Interviewer: The target is a DUF4111 domain-containing protein from Actinomycetes: MGAQPDANTEAAPIARAVADVLGDDLAGLYLYGSAVTGGLRHDSDIDLFAVVRSSLGSEVRKALADVLLRISGRWPRSGPARPVELTVVVRGELVPWRFPPRTDFVYGEWLRAEFEQGDLPTPAEDPDLTILATMVRDCSSTLFGPPAARLVDPVPASDLLRAIVAGLPELIGSVRGDERNVVLTLARMWVTAESGVVVSKADAAEALVTRLPPEQATVLRLAQAGYLGEVTDEWTHRGAELDSFVTYAEQQIMDAVQASG

The starting nanobody, numbered sequentially along its chain, is: QVKLEESGGGLVQAGGSLRLSCAASGRDFDRALFGWFRQTPGKERELVAAIDGLDGMKHYADSVKGRFTISRDNAKSTVYLQMNSLKPEDTAVYYCAAVQGSFSKRYWGPGTQVTVSS

Predicted complex (target, then binder):
């Protein structure tokens, strides 16, 4: 029912390999994403978040790269191995919280060619890590170390809202072809902006659907039903409804950000 | 950020051919992973073909192996799907998708309709 037992079993060998490379520097390792919120589907990635005590040295980066190239499956998945995504953050970026936070190391299949050439990511500021750290703190499965809340301070509402606002233009610009995801992500951003706490897509939709005008509620209900697998949502002839929803949701998010700030 | 737009769909007789194009914009086209997916009414999207990197591996769904070919042209920032020996069951909306950037961002095009008449 929950994804936790099956997902943790699939993630365990990957987590062990990563933990072996990171050694005593590893403070915590967490599974997040669809594995935690809805269970692993055939095409799902394994999404990992690692907290380390200090920035990785070059030998550790190389060892980690070698392991990940070996164990991560290619995207999209065509074999038994799943694509692995790993984000590594130094604890000092998270406790005390700093904005914008910095990643120390990132692996994903879009980086495979660079990794194979030995061109590894360097530490970088990434405001989107703000939302990720909040999700990991609030909704993750612990694979190693203490619960994530011990290694990630509560993210200040102002920083969370800045990250939400920064992400809106790209999200809105990509609605066609990605309708279910964009509608639900806007709902999540809206509830998060109002409450200061990151909620799941399902919880956000449930919270908003009874508050929306009928036209807007219809769009959200369709996306919610598609997400829950209750219907196969079809969007081809709903462009005007979608545009109206997107405009409405964007305004509500911006209003909530101003009221909170 | 990657923005995608498909073209080349249309109506074709069974046994015919179509070539779909996916125009991509964004600074990191060469680093993005691309796939073609399709969706028939009442069903979830399914993988058709995927390609990574300049000389990356190509993957195909069993139902299209030997008939479809994916390719990319980095100079034109475009991914292609050559579809030969088309069958009525290939009728679907075809979507280009990309994975790029931190935290597994997925980008989708708006889709292009392919209809194969018997």
């Amino acid at each position: 029912m929950g994804a936790q037992p099956d997902a943790n079993t699939e993630a365990a060998p990957i987590a062990r390999a990563v933990a072996d490379v990171l050694g005593d520097d590893l403070a915590g390792l967490y599974l997040y994403g669809s594995a935690v919120t809805g269970g692993l589907r055939h095409d799902s990635d394994i999404d990992l978040f690692a907290v380390v005590r200090s920035s990785l040295g070059s030998e550790v980066r190389k060892a980690l790269a070698d392991v990940l190239l070996r164990i991560s499956g290619r995207w999209p998945r065509s074999g038994p191995a799943r694509p692995v995504e790993l984000t590594v953050v130094v604890r000092g970026e998270l406790v005390p919280w700093r904005f914008p936070p910095r990643t120390d190391f990132v692996y994903g299949e879009w980086l495979r060619a660079e990794f194979e050439q030995g061109d590894l990511p360097t530490p970088a500021e990434d405001p989107d890590l703000t939302i990720l750290a909040t999700m990991v703190r609030d909704c993750s499965s612990t694979l190693f170390g203490p619960p994530a809340a011990r290694l990630v301070d509560p993210v200040p509402a102002s920083d969370l809202l800045r990250a939400i606002v920064a992400g809106l233009p790209e999200l809105i610009g990509s609605v066609r072809g990605d309708e279910r995801n964009v509608v639900l992500t806007l709902a999540r951003m809206w509830v998060t902006a109002e409450s200061g706490v990151v909620v799941s897509k399902a919880d956000a939709a449930e919270a908003l659907v009874t508050r929306l005008p009928p036209e807007q509620a219809t769009v959200l209900r369709l996306a919610q039903a598609g997400y829950l697998g209750e219907v196969t949502d079809e969007w081809t002839h709903r462009g005007a409804e979608l545009d109206s929803f997107v405009t409405y949701a964007e305004q509500q998010i911006m209003d909530a950000v101003q009221a909170s700030g | 950020q990657v923005k995608l737009e498909e073209s080349g769909g249309g109506l074709v007789q069974a046994g015919g051919s179509l070539r779909l194009s996916c125009a991509a914009s964004g600074r990191d086209f060469d680093r993005a992973l691309f796939g073609w997916f399709r969706q028939t009414p009442g069903k979830e999207r399914e993988l058709v073909a995927a390609i990574d990197g300049l000389d990356g591996m190509k993957h195909y769904a069993d139902s299209v192996k030997g008939r479809f070919t994916i390719s990319r042209d980095n100079a034109k920032s475009t991914v292609y799907l050559q579809m030969n020996s088309l069958k009525p069951e290939d009728t679907a909306v075809y979507y280009c998708a990309a994975v790029q950037g931190s935290f597994s961002k997925r980008y989708w095009g708006p889709g292009t309709q392919v209809t194969v008449s018997s």

Designer: Every structure and outcome here is a model's prediction, untested by experiment.

Interviewer: Take the nanobody swaps F34G, H59F and Q100N. His59 rests against target Ser78, while Phe34 and Gln100 graze target Trp75 and Trp110, respectively. Bad news for binding?

Designer: Yes, predicted binding suffers badly, and no convincing complex forms. Removing Phe34 may loosen the nanobody's own fold, but the three effects can't be separated.

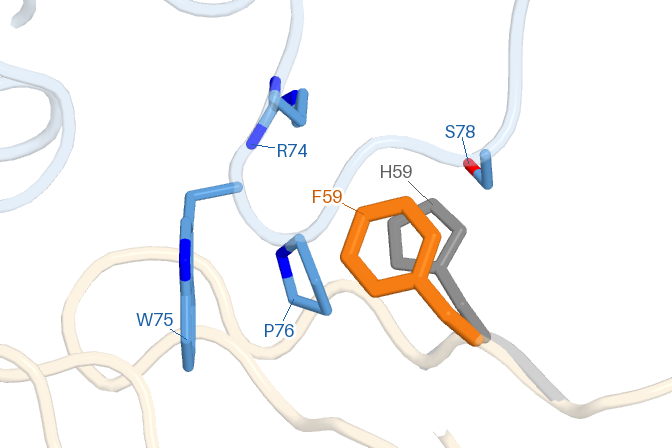
H59F near target Arg74, Pro76 and Ser78, with the old side chain gray, the new one orange and target residues blue. In every panel, a dashed line is a polar contact in that particular model; some don't hold up in repeat predictions, and the text doesn't count them.

Interviewer: Do D52W and S104L strengthen or weaken binding? Asp52 forms a salt bridge with target Arg74, and Ser104 hydrogen-bonds to target Glu85.

Designer: They're predicted to weaken it greatly, leaving no reliable pose. Both replace polar partners with larger hydrophobic groups, which probably suit these charged neighbours poorly.

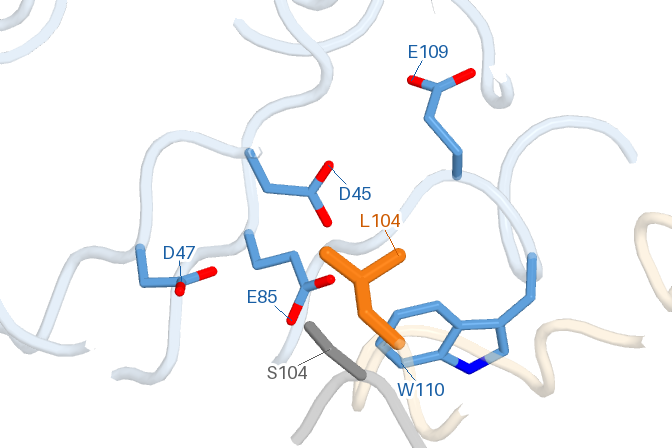
S104L near target Asp45, Asp47 and Glu85.

Interviewer: In CDR3, Val99 touches target Trp75 and Trp110, Ser102 hydrogen-bonds to target Asp126, and Phe103 lies against a patch including target Leu129 and Leu132. Where do V99Y, S102I and F103L stand against the start?

Designer: Ahead in predicted binding, so this becomes the working design. Tyr99 keeps both tryptophans and hydrogen-bonds to target Asp45. Ile102 reaches target Val106 and Leu129, and Leu103 meets target Ile131 and Leu132. Broader hydrophobic packing may outweigh the lost contacts, which include Asp52's salt bridge.

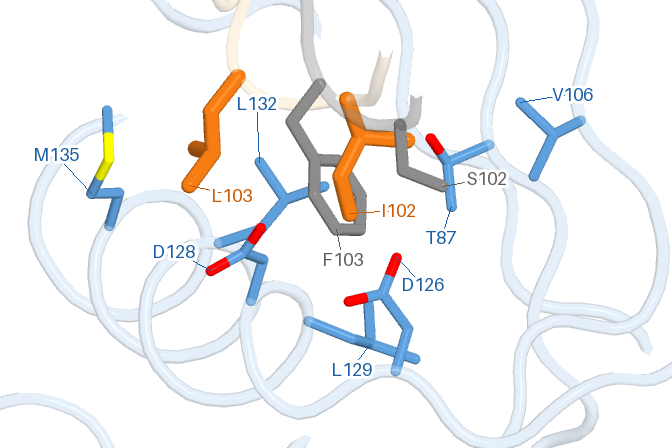
F103L and S102I near target Val106, Asp126, Leu129 and Leu132.

Interviewer: Would G35H, L103V and Y107F hurt? Gly35 brushes target Trp75, Leu103 sits on that patch, and Tyr107 hydrogen-bonds to target Glu170.

Designer: Yes, they're predicted to hurt severely, with no dependable pose. Phenylalanine lacks the bonding hydroxyl, valine has less reach, and histidine may crowd position 35.

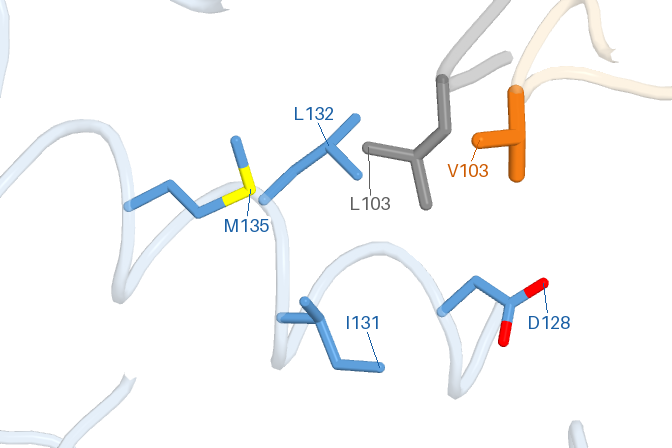
L103V near target Asp128, Ile131, Leu132 and Met135.

Interviewer: Characterise L33F with L54T. CDR1's Leu33 contacts target Trp75, Glu109 and Trp110; CDR2's Leu54 contacts target Ala113 and Gln117.

Designer: Very unfavourable: predicted binding collapses and the placement becomes uncertain. A rigid ring may fit poorly beside the tryptophans, or threonine may be too short.

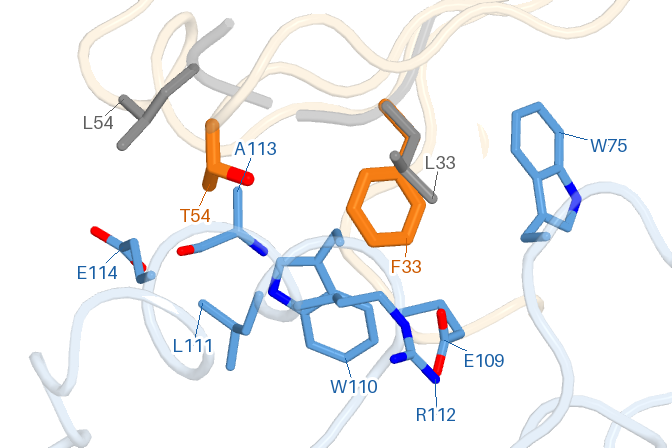
L33F and L54T near target Trp75, Trp110 and Ala113.

Interviewer: Are R27I, L33K, G101V and S104H bad news? Arg27 has no lasting contact, Leu33 meets the tryptophans, Gly101 skims target Glu85 and Trp110, and Ser104 bonds to that glutamate.

Designer: Yes, predicted binding falls sharply, without a credible pose. Lysine brings charge to a hydrophobic contact, and added bulk at 101 and 104 could crowd the loop.

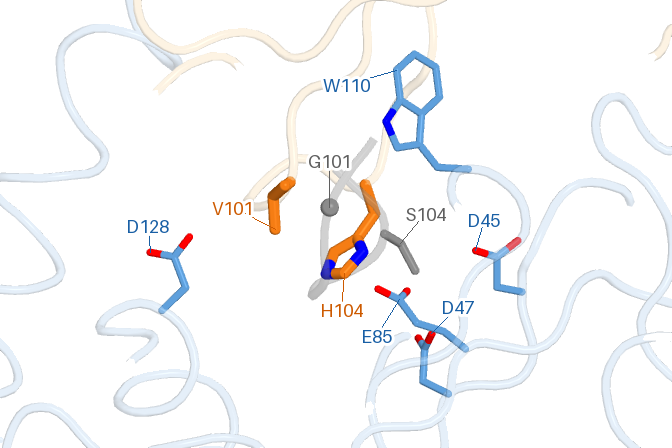
S104H and G101V near target Glu85 and Trp110.

Interviewer: Stronger or weaker with L54R and R106M? Leu54 lies against target Ala113 and Gln117, while Arg106 now only grazes target Asp43, Trp75 and Asp178.

Designer: Predicted to be stronger, and both swaps join the working design. Arg54 keeps the Ala113 contact, forms salt bridges with target Glu114 and Asp119, and hydrogen-bonds to Gln117. Met106 hardly touches the target, so charge pairing at 54 is the likelier explanation, though it isn't isolated.

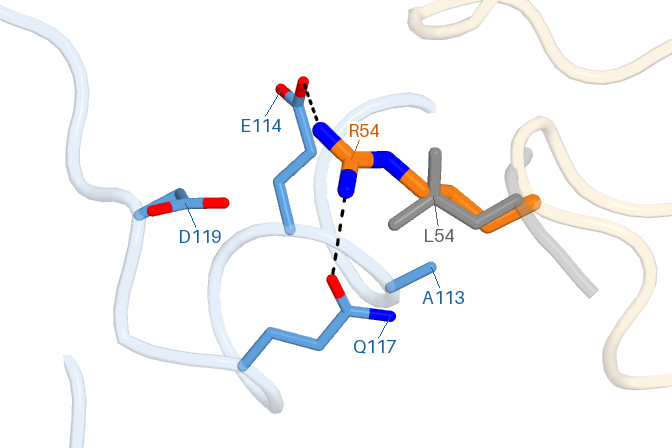
L54R near target Ala113, Glu114, Gln117 and Asp119.

Interviewer: Arg31 pairs with target Glu114, Asp52 has no steady partner, and Gln100 leans on target Trp110. Where do R31D, D52E and Q100L place us?

Designer: Far behind the working design in predicted binding, with no trustworthy pose. Asp31 would face Glu114 with a like charge, making repulsion a plausible cause.

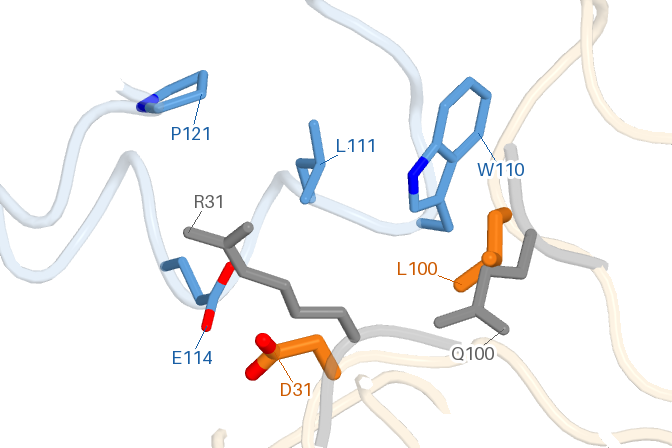
R31D and Q100L near target Trp110, Leu111 and Glu114.

Interviewer: Would L33I, G53S and Q100G hurt? Leu33 touches target Glu109 and both tryptophans, Gly53 has no regular contact, and Gln100 touches target Trp110.

Designer: No, likely no real effect on binding, so the working design stays. Ile33 keeps both tryptophans, while Ser53 and Gly100 just brush Trp110. Lys105 gains salt bridges to target Asp45 and Asp47, perhaps offsetting Ser104's lost hydrogen bond and Leu103's reduced packing.

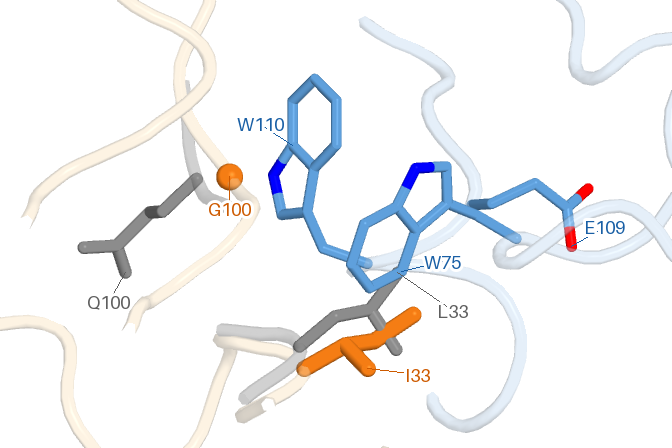
L33I and Q100G near target Trp75, Glu109 and Trp110.

Interviewer: Characterise L33A, G101R and S104R. Leu33 covers the tryptophans, Gly101 skims target Glu85 and Trp110, and Ser104 bonds to Glu85.

Designer: Strongly unfavourable for predicted binding, and no pose holds. Alanine gives up packing, and the arginines may be too large here despite the acidic surroundings.

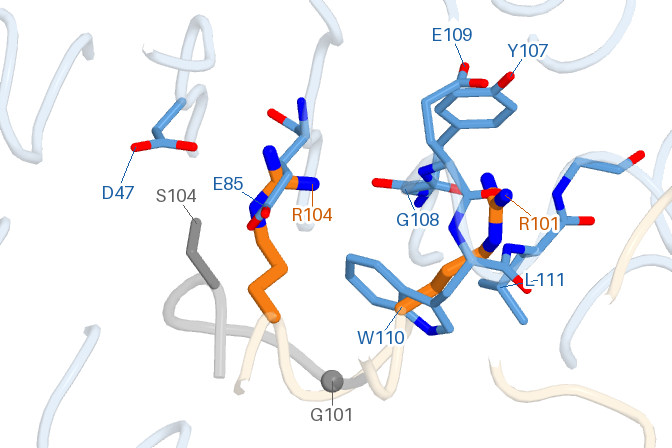
S104R and G101R near target Asp47, Glu85, Glu109 and Trp110.

Interviewer: Are D30S, R31K, L33I and G56I bad news? Asp30 and Gly56 lack steady contacts, Arg31 pairs with target Glu114, and Leu33 meets the tryptophans.

Designer: No, good news: predicted binding rises, and the working design takes all four. Lys31 preserves the salt bridge and Ile33 the tryptophan contacts, while Ser30 and Ile56 stay unengaged. Elsewhere, Arg27 pairs with target Glu170 and Phe37 meets target Trp75. The swapped residues' own contacts don't explain the gain.

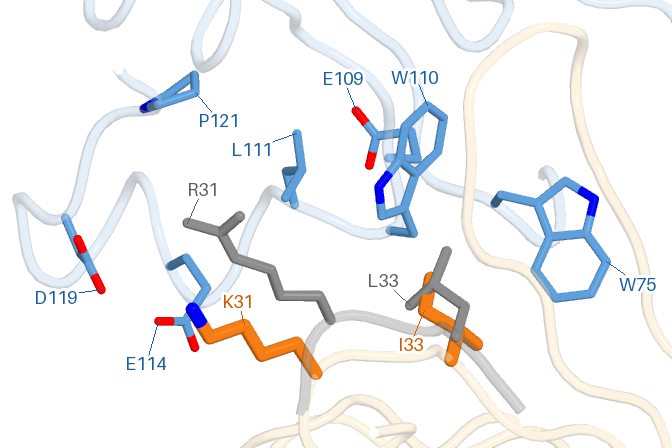
L33I and R31K near target Trp75, Trp110 and Glu114.

Interviewer: Neither Asp28 nor Gly53 has a steady target contact. Do D28T and G53S strengthen or weaken binding?

Designer: Neither; predicted binding stays about the same, and they aren't kept. Ser53 hydrogen-bonds to target Glu114, but Arg27 and Lys105 lose their salt bridges to target Glu170, possibly cancelling the benefit.

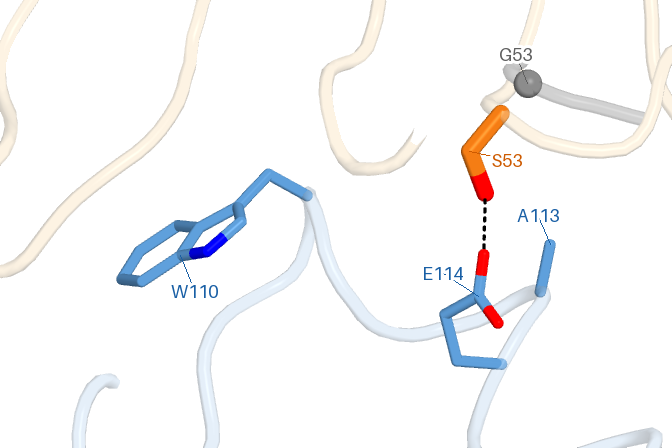
G53S near target Trp110, Ala113 and Glu114.

Interviewer: Where do R54Y, I102Y, L103V and S104H stand? Arg54 pairs with target Glu114, Ile102 and Leu103 cover the hydrophobic patch, and Ser104 bonds to target Asp45 and Glu85.

Designer: Well behind in predicted binding, with no settled pose. A salt bridge is removed and CDR3's fit probably disrupted. Val103 and His104 each appear in an earlier large drop too, though never alone.

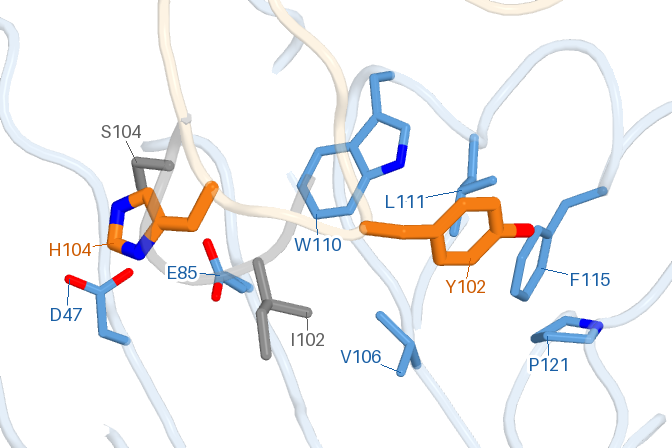
I102Y and S104H near target Glu85, Val106 and Trp110.

Interviewer: Would I33Y, M57R, S104R and K105H hurt? Ile33 meets the tryptophans, Met57 touches target Arg74, Ser104 bonds to target Asp45 and Glu85, and Lys105 pairs with target Asp128 and Glu170.

Designer: Yes, the predicted damage is large, and no clear pose emerges. Arg57 could repel Arg74, mostly neutral histidine replaces lysine's charge poorly, and 33 and 104 may be overfilled.

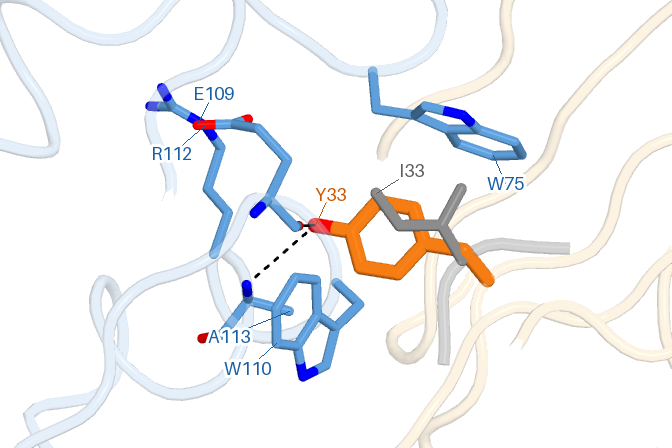
I33Y near target Trp75, Glu109 and Trp110.

Interviewer: Characterise D52K, Y99W, I102V and Y107W. Asp52 grazes target Ala113, Tyr99 contacts the tryptophans, Ile102 touches target Val106 and Leu129, and Tyr107 bonds to target Glu170.

Designer: Markedly unfavourable for predicted binding, with no reliable placement. The bigger rings may not fit where tyrosine does, and valine offers less packing surface.

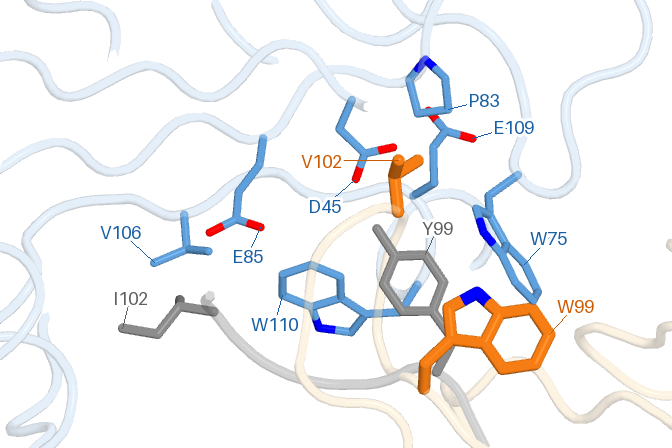
I102V and Y99W near target Trp75, Val106 and Trp110.

Interviewer: Are D28T, G53S and Q100G bad news? Asp28 and Gly53 have no steady partners, and Gln100 rests on target Trp110.

Designer: No, the prediction is neutral, so the working design stands. Ser53 and Gly100 make only glancing contacts. Arg27 trades target Glu170 for target Asp126 and Asp128, perhaps an even exchange.

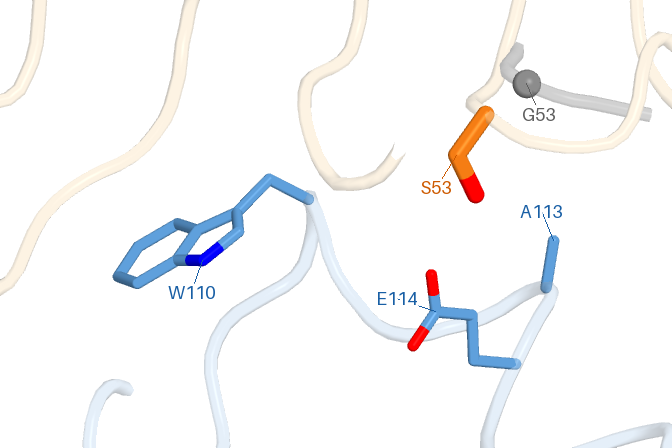
G53S near target Trp110, Ala113 and Glu114.

Interviewer: Which design is best overall?

Designer: The one carrying D30S, R31K, L33I, L54R, G56I, V99Y, S102I, F103L and R106M. It has a confidently modelled interface and is predicted to bind far better than the start.

Its sequence is: QVKLEESGGGLVQAGGSLRLSCAASGRDFSKAIFGWFRQTPGKERELVAAIDGRDIMKHYADSVKGRFTISRDNAKSTVYLQMNSLKPEDTAVYYCAAYQGILSKMYWGPGTQVTVSS

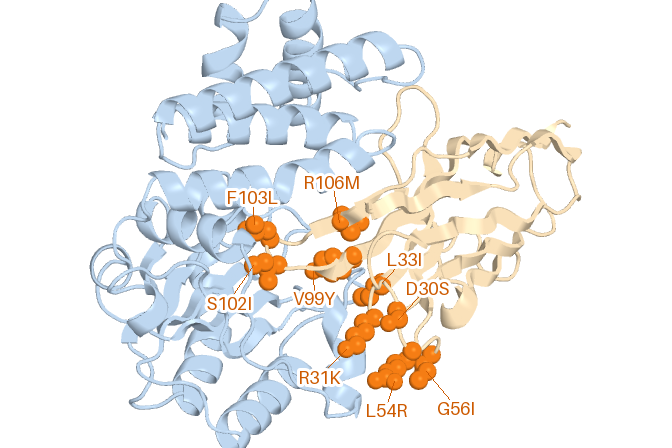
The final complex, target pale blue and nanobody pale orange, with side chains that differ from the start as orange spheres.

Interviewer: What does this target want from a binder?

Designer: The predictions favour hydrophobic packing bordered by complementary charges. Target Trp75 and Trp110 suit isoleucine or leucine at nanobody position 33, alongside Tyr99. The target's Val106, Leu129, Leu132 and Met135 suit Ile102 and Leu103.

Around those, they favour positive side chains at 31 and 54 for target Glu114, Lys105 for target Asp128 and Glu170, and Tyr107's hydroxyl for Glu170. Small, polar Ser104 serves target Asp45 and Glu85.

They disfavour bulk at 101 or 104, rings, charge or alanine at 33, valine at 103 and an acid at 31. Those warnings all come from combined swaps, so each remains an inference.